# Fitting a minibinder to an SIS domain-containing protein

A tyrosine stands out from a helix of the target, an SIS domain-containing protein from Klebsiella pneumoniae. Beside it lies a largely hydrophobic surface of helices and strands, edged with charged side chains. Every structure and outcome described here is a computational prediction, not a measurement.

Target sequence: SLERLYLVGSGDSYAIALMVEEYLNRCGTIQCRAVQSLAFLGIPVERFSATSLVVVISASGRPSPVLDALAHALTTKASVVGMTNSPGSPFANLSSHMLFTL

Starting 85-residue minibinder: MRRKGYNHSMIQRLKARLQAKKAQIKKSRGSSDNDDVYFILTLIKAFLQPFSEFKAEAAKTGDDDDEDAEEALKDAFFEVMEEVL

Predicted structure:
């Protein structure tokens, strides 16, 4: 019963988010938005519900805007998953729902 | 030598890595419970590392035009993943 998906990232991670967004929109059953990390900070908490999923993607785990985006997502009612290549990074340490892509 | 875009061997290595992940991605669609979330995460995971490796290789060879790299990755991604749709 997932209704909305946000894919959040910067730089290369945003490029990946855009490709996945295009693919999932072709699949046709979930509304997916790829969002730059900085732009994500501007989405009000009230926009999110229990049927929202936010996946925050930071390959390196180091850029500040992505850390801020993950922190913002964690204040909402959405389910939140972080994805990174870098265990032990500040990004990886912010959330217990972290997937490593090693 | 300075070249626009990416050589065919780099693109073929990317495709091979995506092909190797394809069965895992297909299996993620086969489960009926929480299938959409697991599928989405599996898809993103399968792409992150090959993308990072492709960009690192392109930077080493001086083929670091981000727009061309992103277009090549998108083309390879859709070519490999067409069957999963």
């Amino acid at each position: 019963s997932l209704e909305r998906l946000y894919l959040v990232g910067s730089g290369d991670s945003y490029a990946i988010a855009l490709m996945v967004e295009e693919y999932l929109n072709r699949c046709g059953t979930i509304q997916c938005r790829a969002v730059q990390s900085l732009a994500f900070l501007g989405i009000p908490v009230e926009r999110f519900s229990a049927t929202s999923l936010v996946v925050v993607i930071s390959a390196s785990g180091r850029p500040s805007p992505v850390l801020d985006a993950l922190a913002h997502a964690l204040t909402t009612k959405a389910s939140v998953v972080g994805m990174t290549n870098s265990p032990g990074s500040p990004f990886a340490n912010l959330s217990s729902h972290m997937l490593f892509t090693l | 030598m300075r070249r626009k875009g990416y050589n065919h061997s780099m693109i073929q290595r990317l495709k091979a890595r995506l092909q190797a992940k394809k069965a895992q991605i297909k299996k993620s669609r086969g489960s009926s419970d929480n299938d959409d979330v697991y599928f989405i995460l599996t898809l993103i995971k399968a792409f992150l590392q090959p993308f990072s490796e492709f960009k690192a290789e392109a930077a080493k060879t001086g083929d670091d035009d981000d727009e061309d790299a992103e277009e090549a990755l998108k083309d390879a991604f859709f070519e490999v993943m067409e069957e999963v749709l």

The binder meets this surface mainly with its second and third helices. Each round mutates the best binder so far, called the incumbent, and compares the variant with it.

## Round 1

What happens when Ile40 is changed to Asn?

Result: Predicted binding is far weaker, and the starting design remains the incumbent. Ile40, in helix 2, rests against target Leu5 and Leu24, whereas the Asn variant cannot be placed reliably on the target. A polar amide probably fits poorly among leucines that offer its side chain no hydrogen bonds.

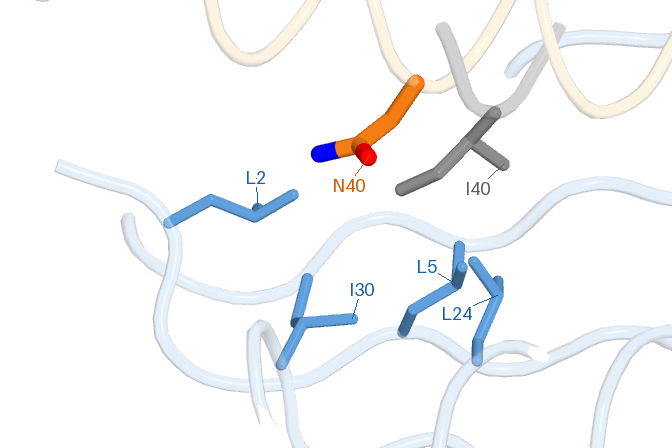
Ile40 to Asn, with the old side chain gray, the new one orange, and target Leu2, Leu5, Leu24 and Ile30 blue. Each close-up shows one of several predicted models, with close polar atoms joined by dashes; the description keeps to bonds found in a majority of the models.

## Round 2

How do Leu41 to Phe and Phe77 to Tyr fare together?

Result: The modelled interface deteriorates, so neither is kept. Leu41, in helix 2, touches target Val55, Val81, Met83 and Leu99; Phe loses Met83. In helix 3, Tyr77 lies against target Met19 instead of Tyr23. Either change could be responsible, and a new salt bridge from binder Glu82 to target Arg26 does not compensate.

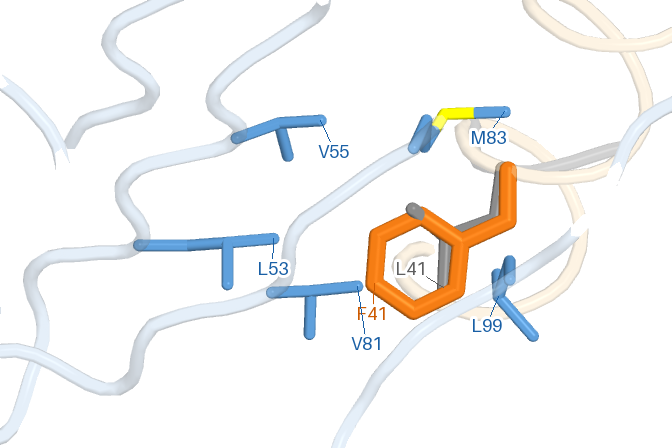
Leu41 to Phe beside target Val55, Val81, Met83 and Leu99.

## Round 3

What does Leu43 to Val do?

Result: The mutation is expected to help, and this variant becomes the incumbent. Leu43 leans on target Tyr23, while Val only grazes Val20. Nearby, binder Tyr38 and Leu41 gain target Phe100 and binder Ile44 gains target Ile16, though other contacts lapse. The smaller side chain may let helix 2 settle differently.

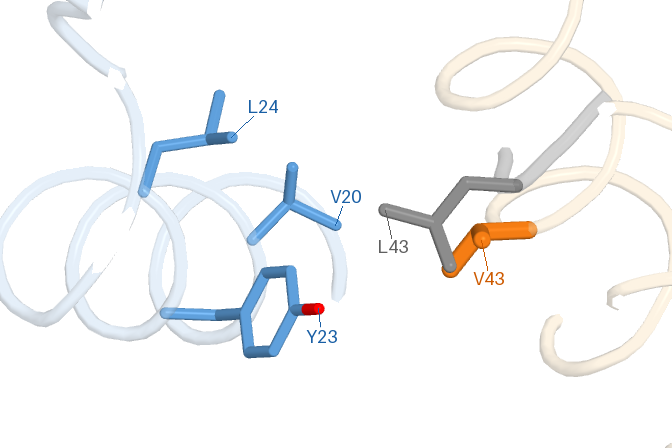
Leu43 to Val near target Val20, Tyr23 and Leu24.

## Round 4

What is the effect of Phe78 to Leu?

Result: Predicted binding is weaker, and the incumbent stays. From helix 3, Phe78 spans target Glu22, Tyr23 and Arg26, but Leu reaches only Arg26. Binder Ser52 also loses a hydrogen bond to target Asp12. In this design, the smaller side chain seems to cover less of the target helix.

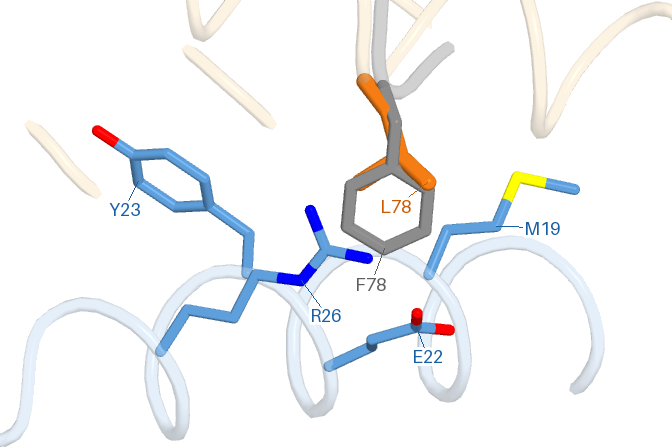
Phe78 to Leu beside target Glu22, Tyr23 and Arg26.

## Round 5

How does the binder respond to Phe39 to Met, Leu41 to Phe and Phe78 to Leu?

Result: The modelled interface deteriorates sharply, and all are discarded. Position 39 makes only glancing contact before and after. Phe41 keeps target Val81 and gains Leu99, but loses Val55, Met83 and Phe100. Leu78 retains only target Glu22. These losses on both helices may add up.

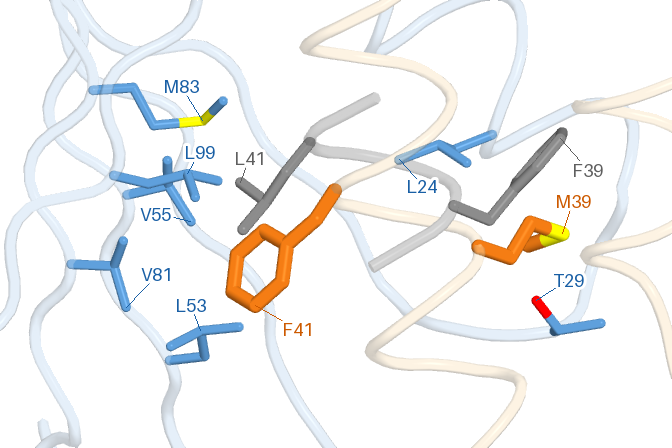
Leu41 to Phe and Phe39 to Met, with target Leu24, Thr29, Val55, Val81 and Met83.

## Round 6

What follows from Asn7 to Asp, Tyr38 to Asn and Phe51 to Tyr?

Result: The set is expected to hurt and is dropped. Loop position 7 makes no lasting target contact either way. Like Phe, Tyr51 in helix 2 covers target Asp12, Ala15, Ile16 and Met19. Asn38 gives up the ring's contact with target Phe100, a plausible cause that this round cannot isolate.

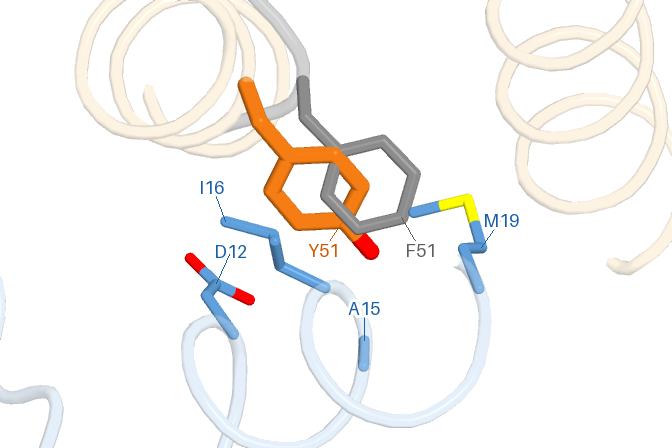
Phe51 to Tyr beside target Asp12, Ala15, Ile16 and Met19.

## Round 7

What does Leu41 to Trp change?

Result: Predicted binding weakens, so Leu41 stays. Trp touches target Met83 and Leu99 and hydrogen-bonds to the backbone of Phe100, but leaves Val55 and Val81. Together with the Phe variants, this suggests that rings fit these strands less well than leucine does.

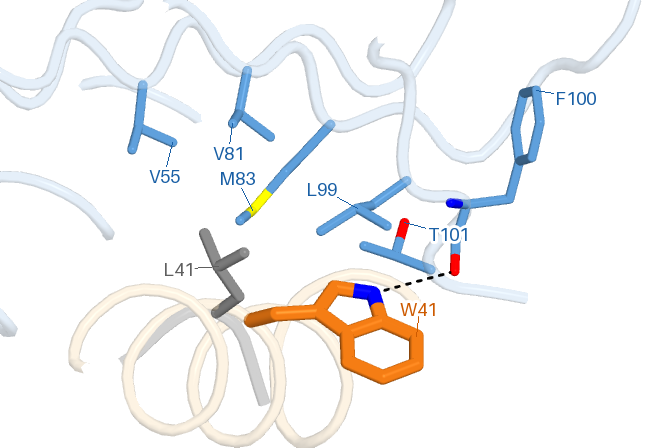
Leu41 to Trp with target Val55, Val81, Met83, Leu99 and Phe100.

## Round 8

How do Leu48 to Tyr, Leu73 to Phe and Phe78 to Leu work together?

Result: The modelled interface improves, and all three enter the incumbent. Leu48, in helix 2, touches target Asp12 and Leu102. Tyr keeps Leu102, reaches Ile16 and Ala59, and hydrogen-bonds to Ser13. In helix 3, Phe73 rests on target Met19, which Leu only brushes.

Leu78 now holds target Glu22, Tyr23 and Arg26, unlike in Round 4, so its fit appears to depend on its neighbors. The new rings may fill spare room, but neither can be credited alone.

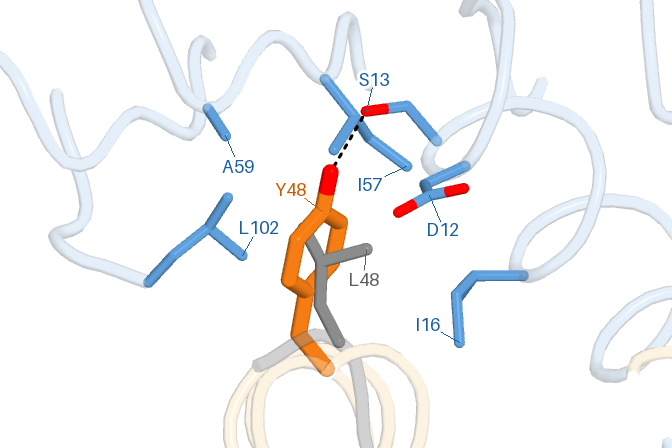
Leu48 to Tyr with target Ser13, Ile16, Ala59 and Leu102.

## Round 9

What comes of Phe77 to Met and Val84 to Ile?

Result: Predicted binding is stronger, and both are carried forward. Phe77 touches target Met19 and Tyr23, while Met lies along Glu22 and Tyr23. In the terminal loop, a faint contact from Val84 to target Tyr23 becomes a hydrogen bond from the Ile84 backbone. Binder Ile25 also reaches that tyrosine. Enclosing it better may outweigh the loss of binder Tyr48's bond to target Ser13.

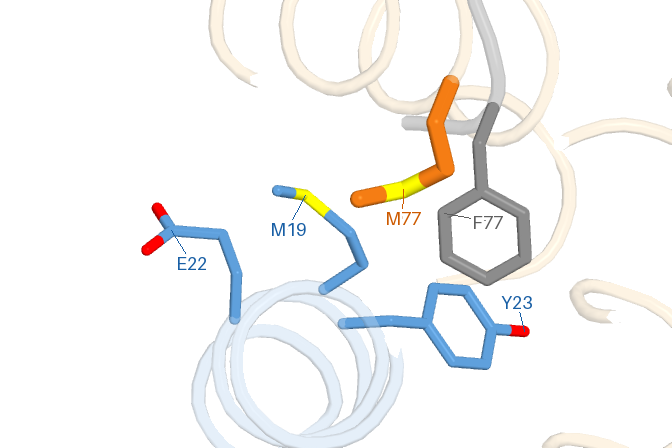
Phe77 to Met beside target Met19, Glu22 and Tyr23.

## Round 10

What happens with Arg29 to Lys, Phe47 to Gln and Leu78 to Val?

Result: Predicted binding is much weaker, and the incumbent stands. Loop residue 29 loses its hydrogen bond to target Thr29. Phe47, in helix 2, covers target Met19, Val20 and Tyr23, but Gln only skims the surface. Val78 likewise loosens from target Glu22 and Arg26. Lost hydrophobic packing is a likely contributor.

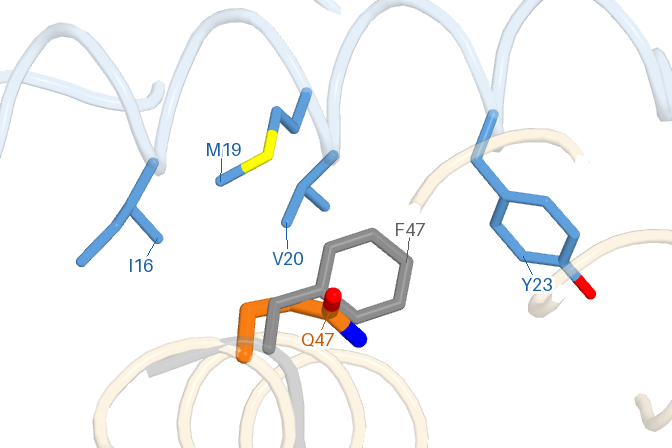
Phe47 to Gln near target Ile16, Met19, Val20 and Tyr23.

## Round 11

What does Lys55 to Arg do?

Result: Predicted binding is essentially unchanged, and Lys stays. From helix 2, both side chains form a salt bridge with target Asp12, so either positive group appears to serve.

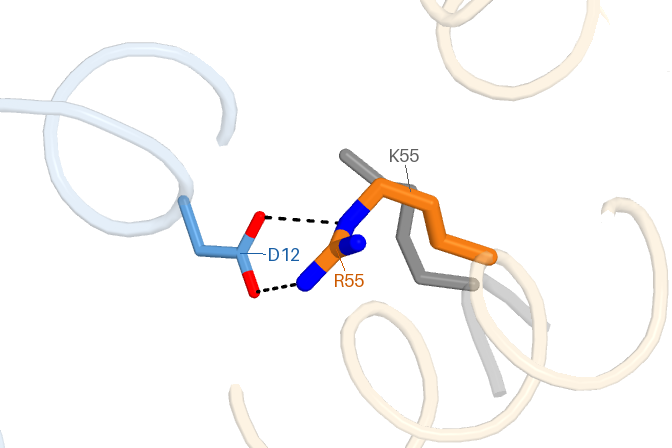
Lys55 to Arg with target Asp12.

## Round 12

How do Ile25 to Leu and Leu85 to Ile fare?

Result: The pair is expected to hurt and is not kept. In helix 1, position 25 touches target Tyr23 either way. Terminal Leu85 lies against target Tyr23 and Arg26, but Ile makes no stable contact, and binder Ile84 loses its hydrogen bond. The tail seems to loosen, though either mutation could be the cause.

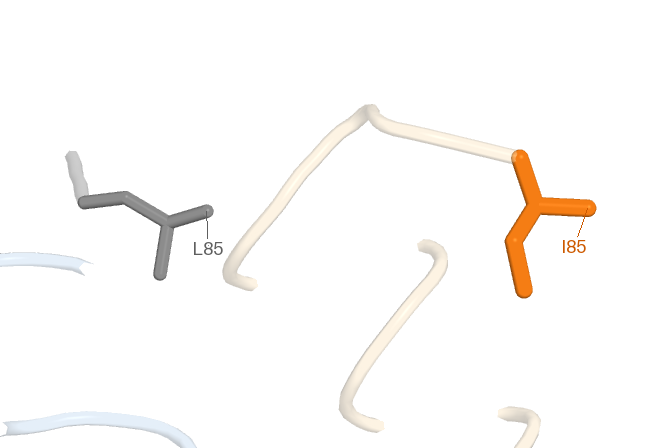
Leu85 to Ile, with the old binder laid onto the new pose and no target residue close enough to draw.

## Round 13

What is the effect of Lys45 to Arg, Phe51 to Tyr and Leu85 to Ile?

Result: The modelled interface holds about level, and the incumbent remains. In helix 2, Arg45 hydrogen-bonds to target Thr101 and touches Leu102, as Lys does, but loses Met83. Tyr51 keeps the contacts of Phe and adds target Met19. Ile85 loses target Arg26 but this time holds Tyr23. Tyr51 and Ile85 thus seem tolerable in some combinations.

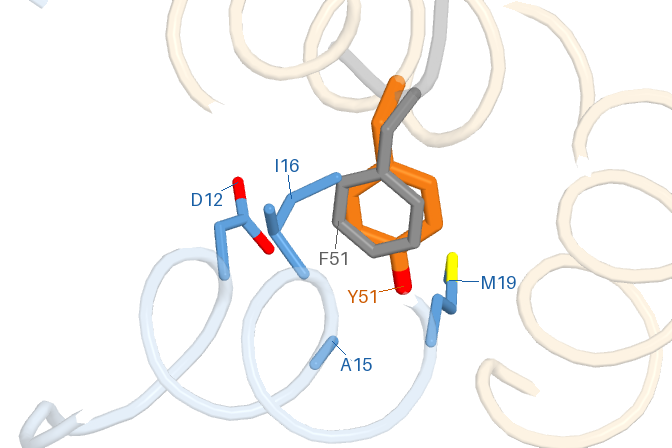
Phe51 to Tyr with target Asp12, Ala15, Ile16 and Met19.

## Round 14

What follows from Arg29 to Tyr, Ile40 to Met and Phe51 to Met?

Result: The modelled interface deteriorates, so none is adopted. Tyr29 loses the hydrogen bond to target Thr29. Met40 keeps target Leu5 and trades Ile30 for Leu7, while Met51 keeps its neighbors and adds target Met19. The lost bond or the greater flexibility of methionine could matter, but the contacts do not settle which.

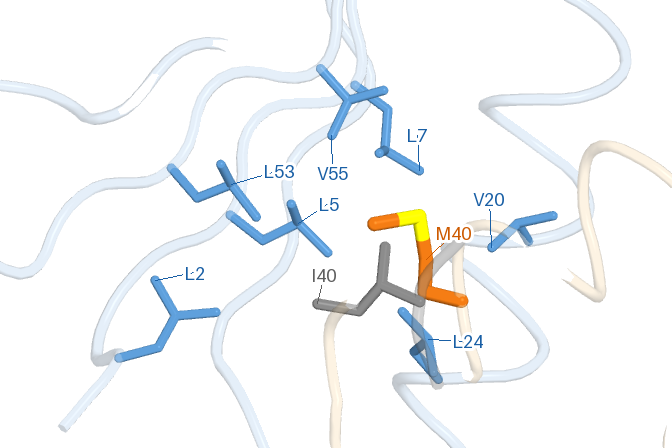
Ile40 to Met near target Leu5, Leu7 and Leu24.

## Round 15

How does the binder respond to Arg29 to Ala, Leu41 to Arg and Phe47 to Leu?

Result: Weaker binding is predicted, and the incumbent is retained. Ala29 also loses the bond to target Thr29. Arg41 keeps target Met83 and Phe100 but leaves Val55 and Val81, a greasy patch that probably suits a charge poorly. Leu47 only brushes target Ile16 and Val20, losing the ring's hold on Met19 and Tyr23.

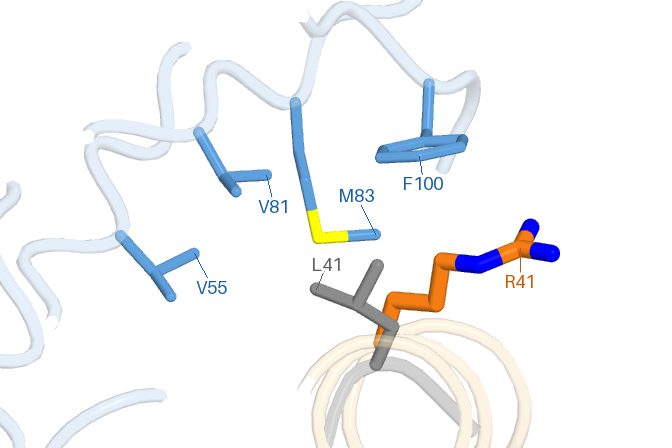
Leu41 to Arg with target Val55, Val81, Met83 and Phe100.

## Round 16

What does Ser52 to Lys change?

Result: Predicted binding stays about the same, and Ser is retained. Ser52, in helix 2, has no consistent target partner, while Lys forms a salt bridge with target Asp12. Binder Lys55 already pairs with that aspartate, which may explain why another charge adds little.

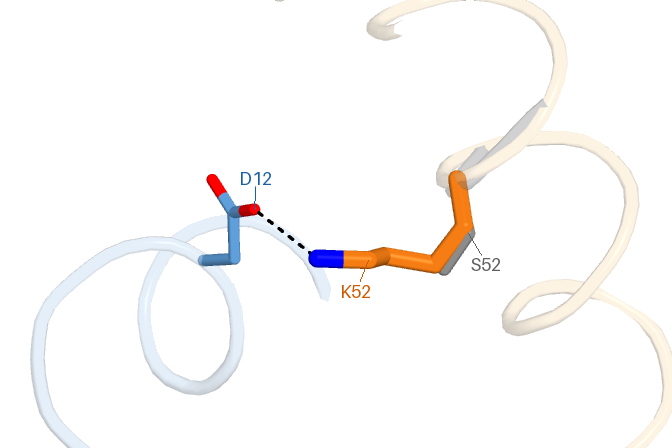
Ser52 to Lys with target Asp12.

## The final design

The best design comes from Round 9: MRRKGYNHSMIQRLKARLQAKKAQIKKSRGSSDNDDVYFILTVIKAFYQPFSEFKAEAAKTGDDDDEDAEEAFKDAMLEVMEEIL

It carries Leu43 to Val, Leu48 to Tyr, Leu73 to Phe, Phe77 to Met, Phe78 to Leu and Val84 to Ile. Its interface is modelled with confidence, and its predicted binding is far stronger than that of the starting design.

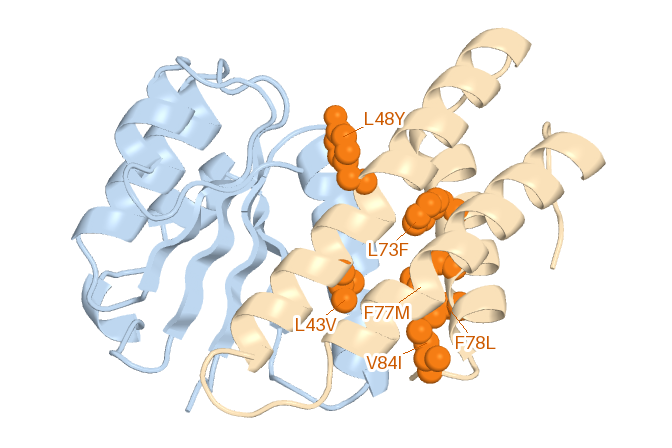
The final complex, with the target pale blue, the binder pale orange and side chains that differ from the start as orange spheres.

## What this target wants

The predictions favor aliphatic side chains where helix 2 meets the target's strands: Ile40, Leu41 and Ile44, with a small Val43 toward the target helix. They favor rings at binder positions 47, 48, 51 and 73, over the surface around target Ile16 and Met19, although these were tested only in combinations. Binder Met77, Leu78, Met81 and the terminal loop supply hydrophobic cover around target Tyr23 and Arg26.

At the edges, Lys or Arg at binder positions 45 and 55 appears suitable for target Thr101 and Asp12, respectively. Binder Arg29 seems worth keeping, though it was never changed alone.

The predictions argue against Asn at binder position 40 and Trp at 41. Less directly, they disfavor Phe or Arg at 41 and removing the ring at 47. Leu78 fares well only in some combinations, and an extra positive charge at 52 brings no clear predicted gain.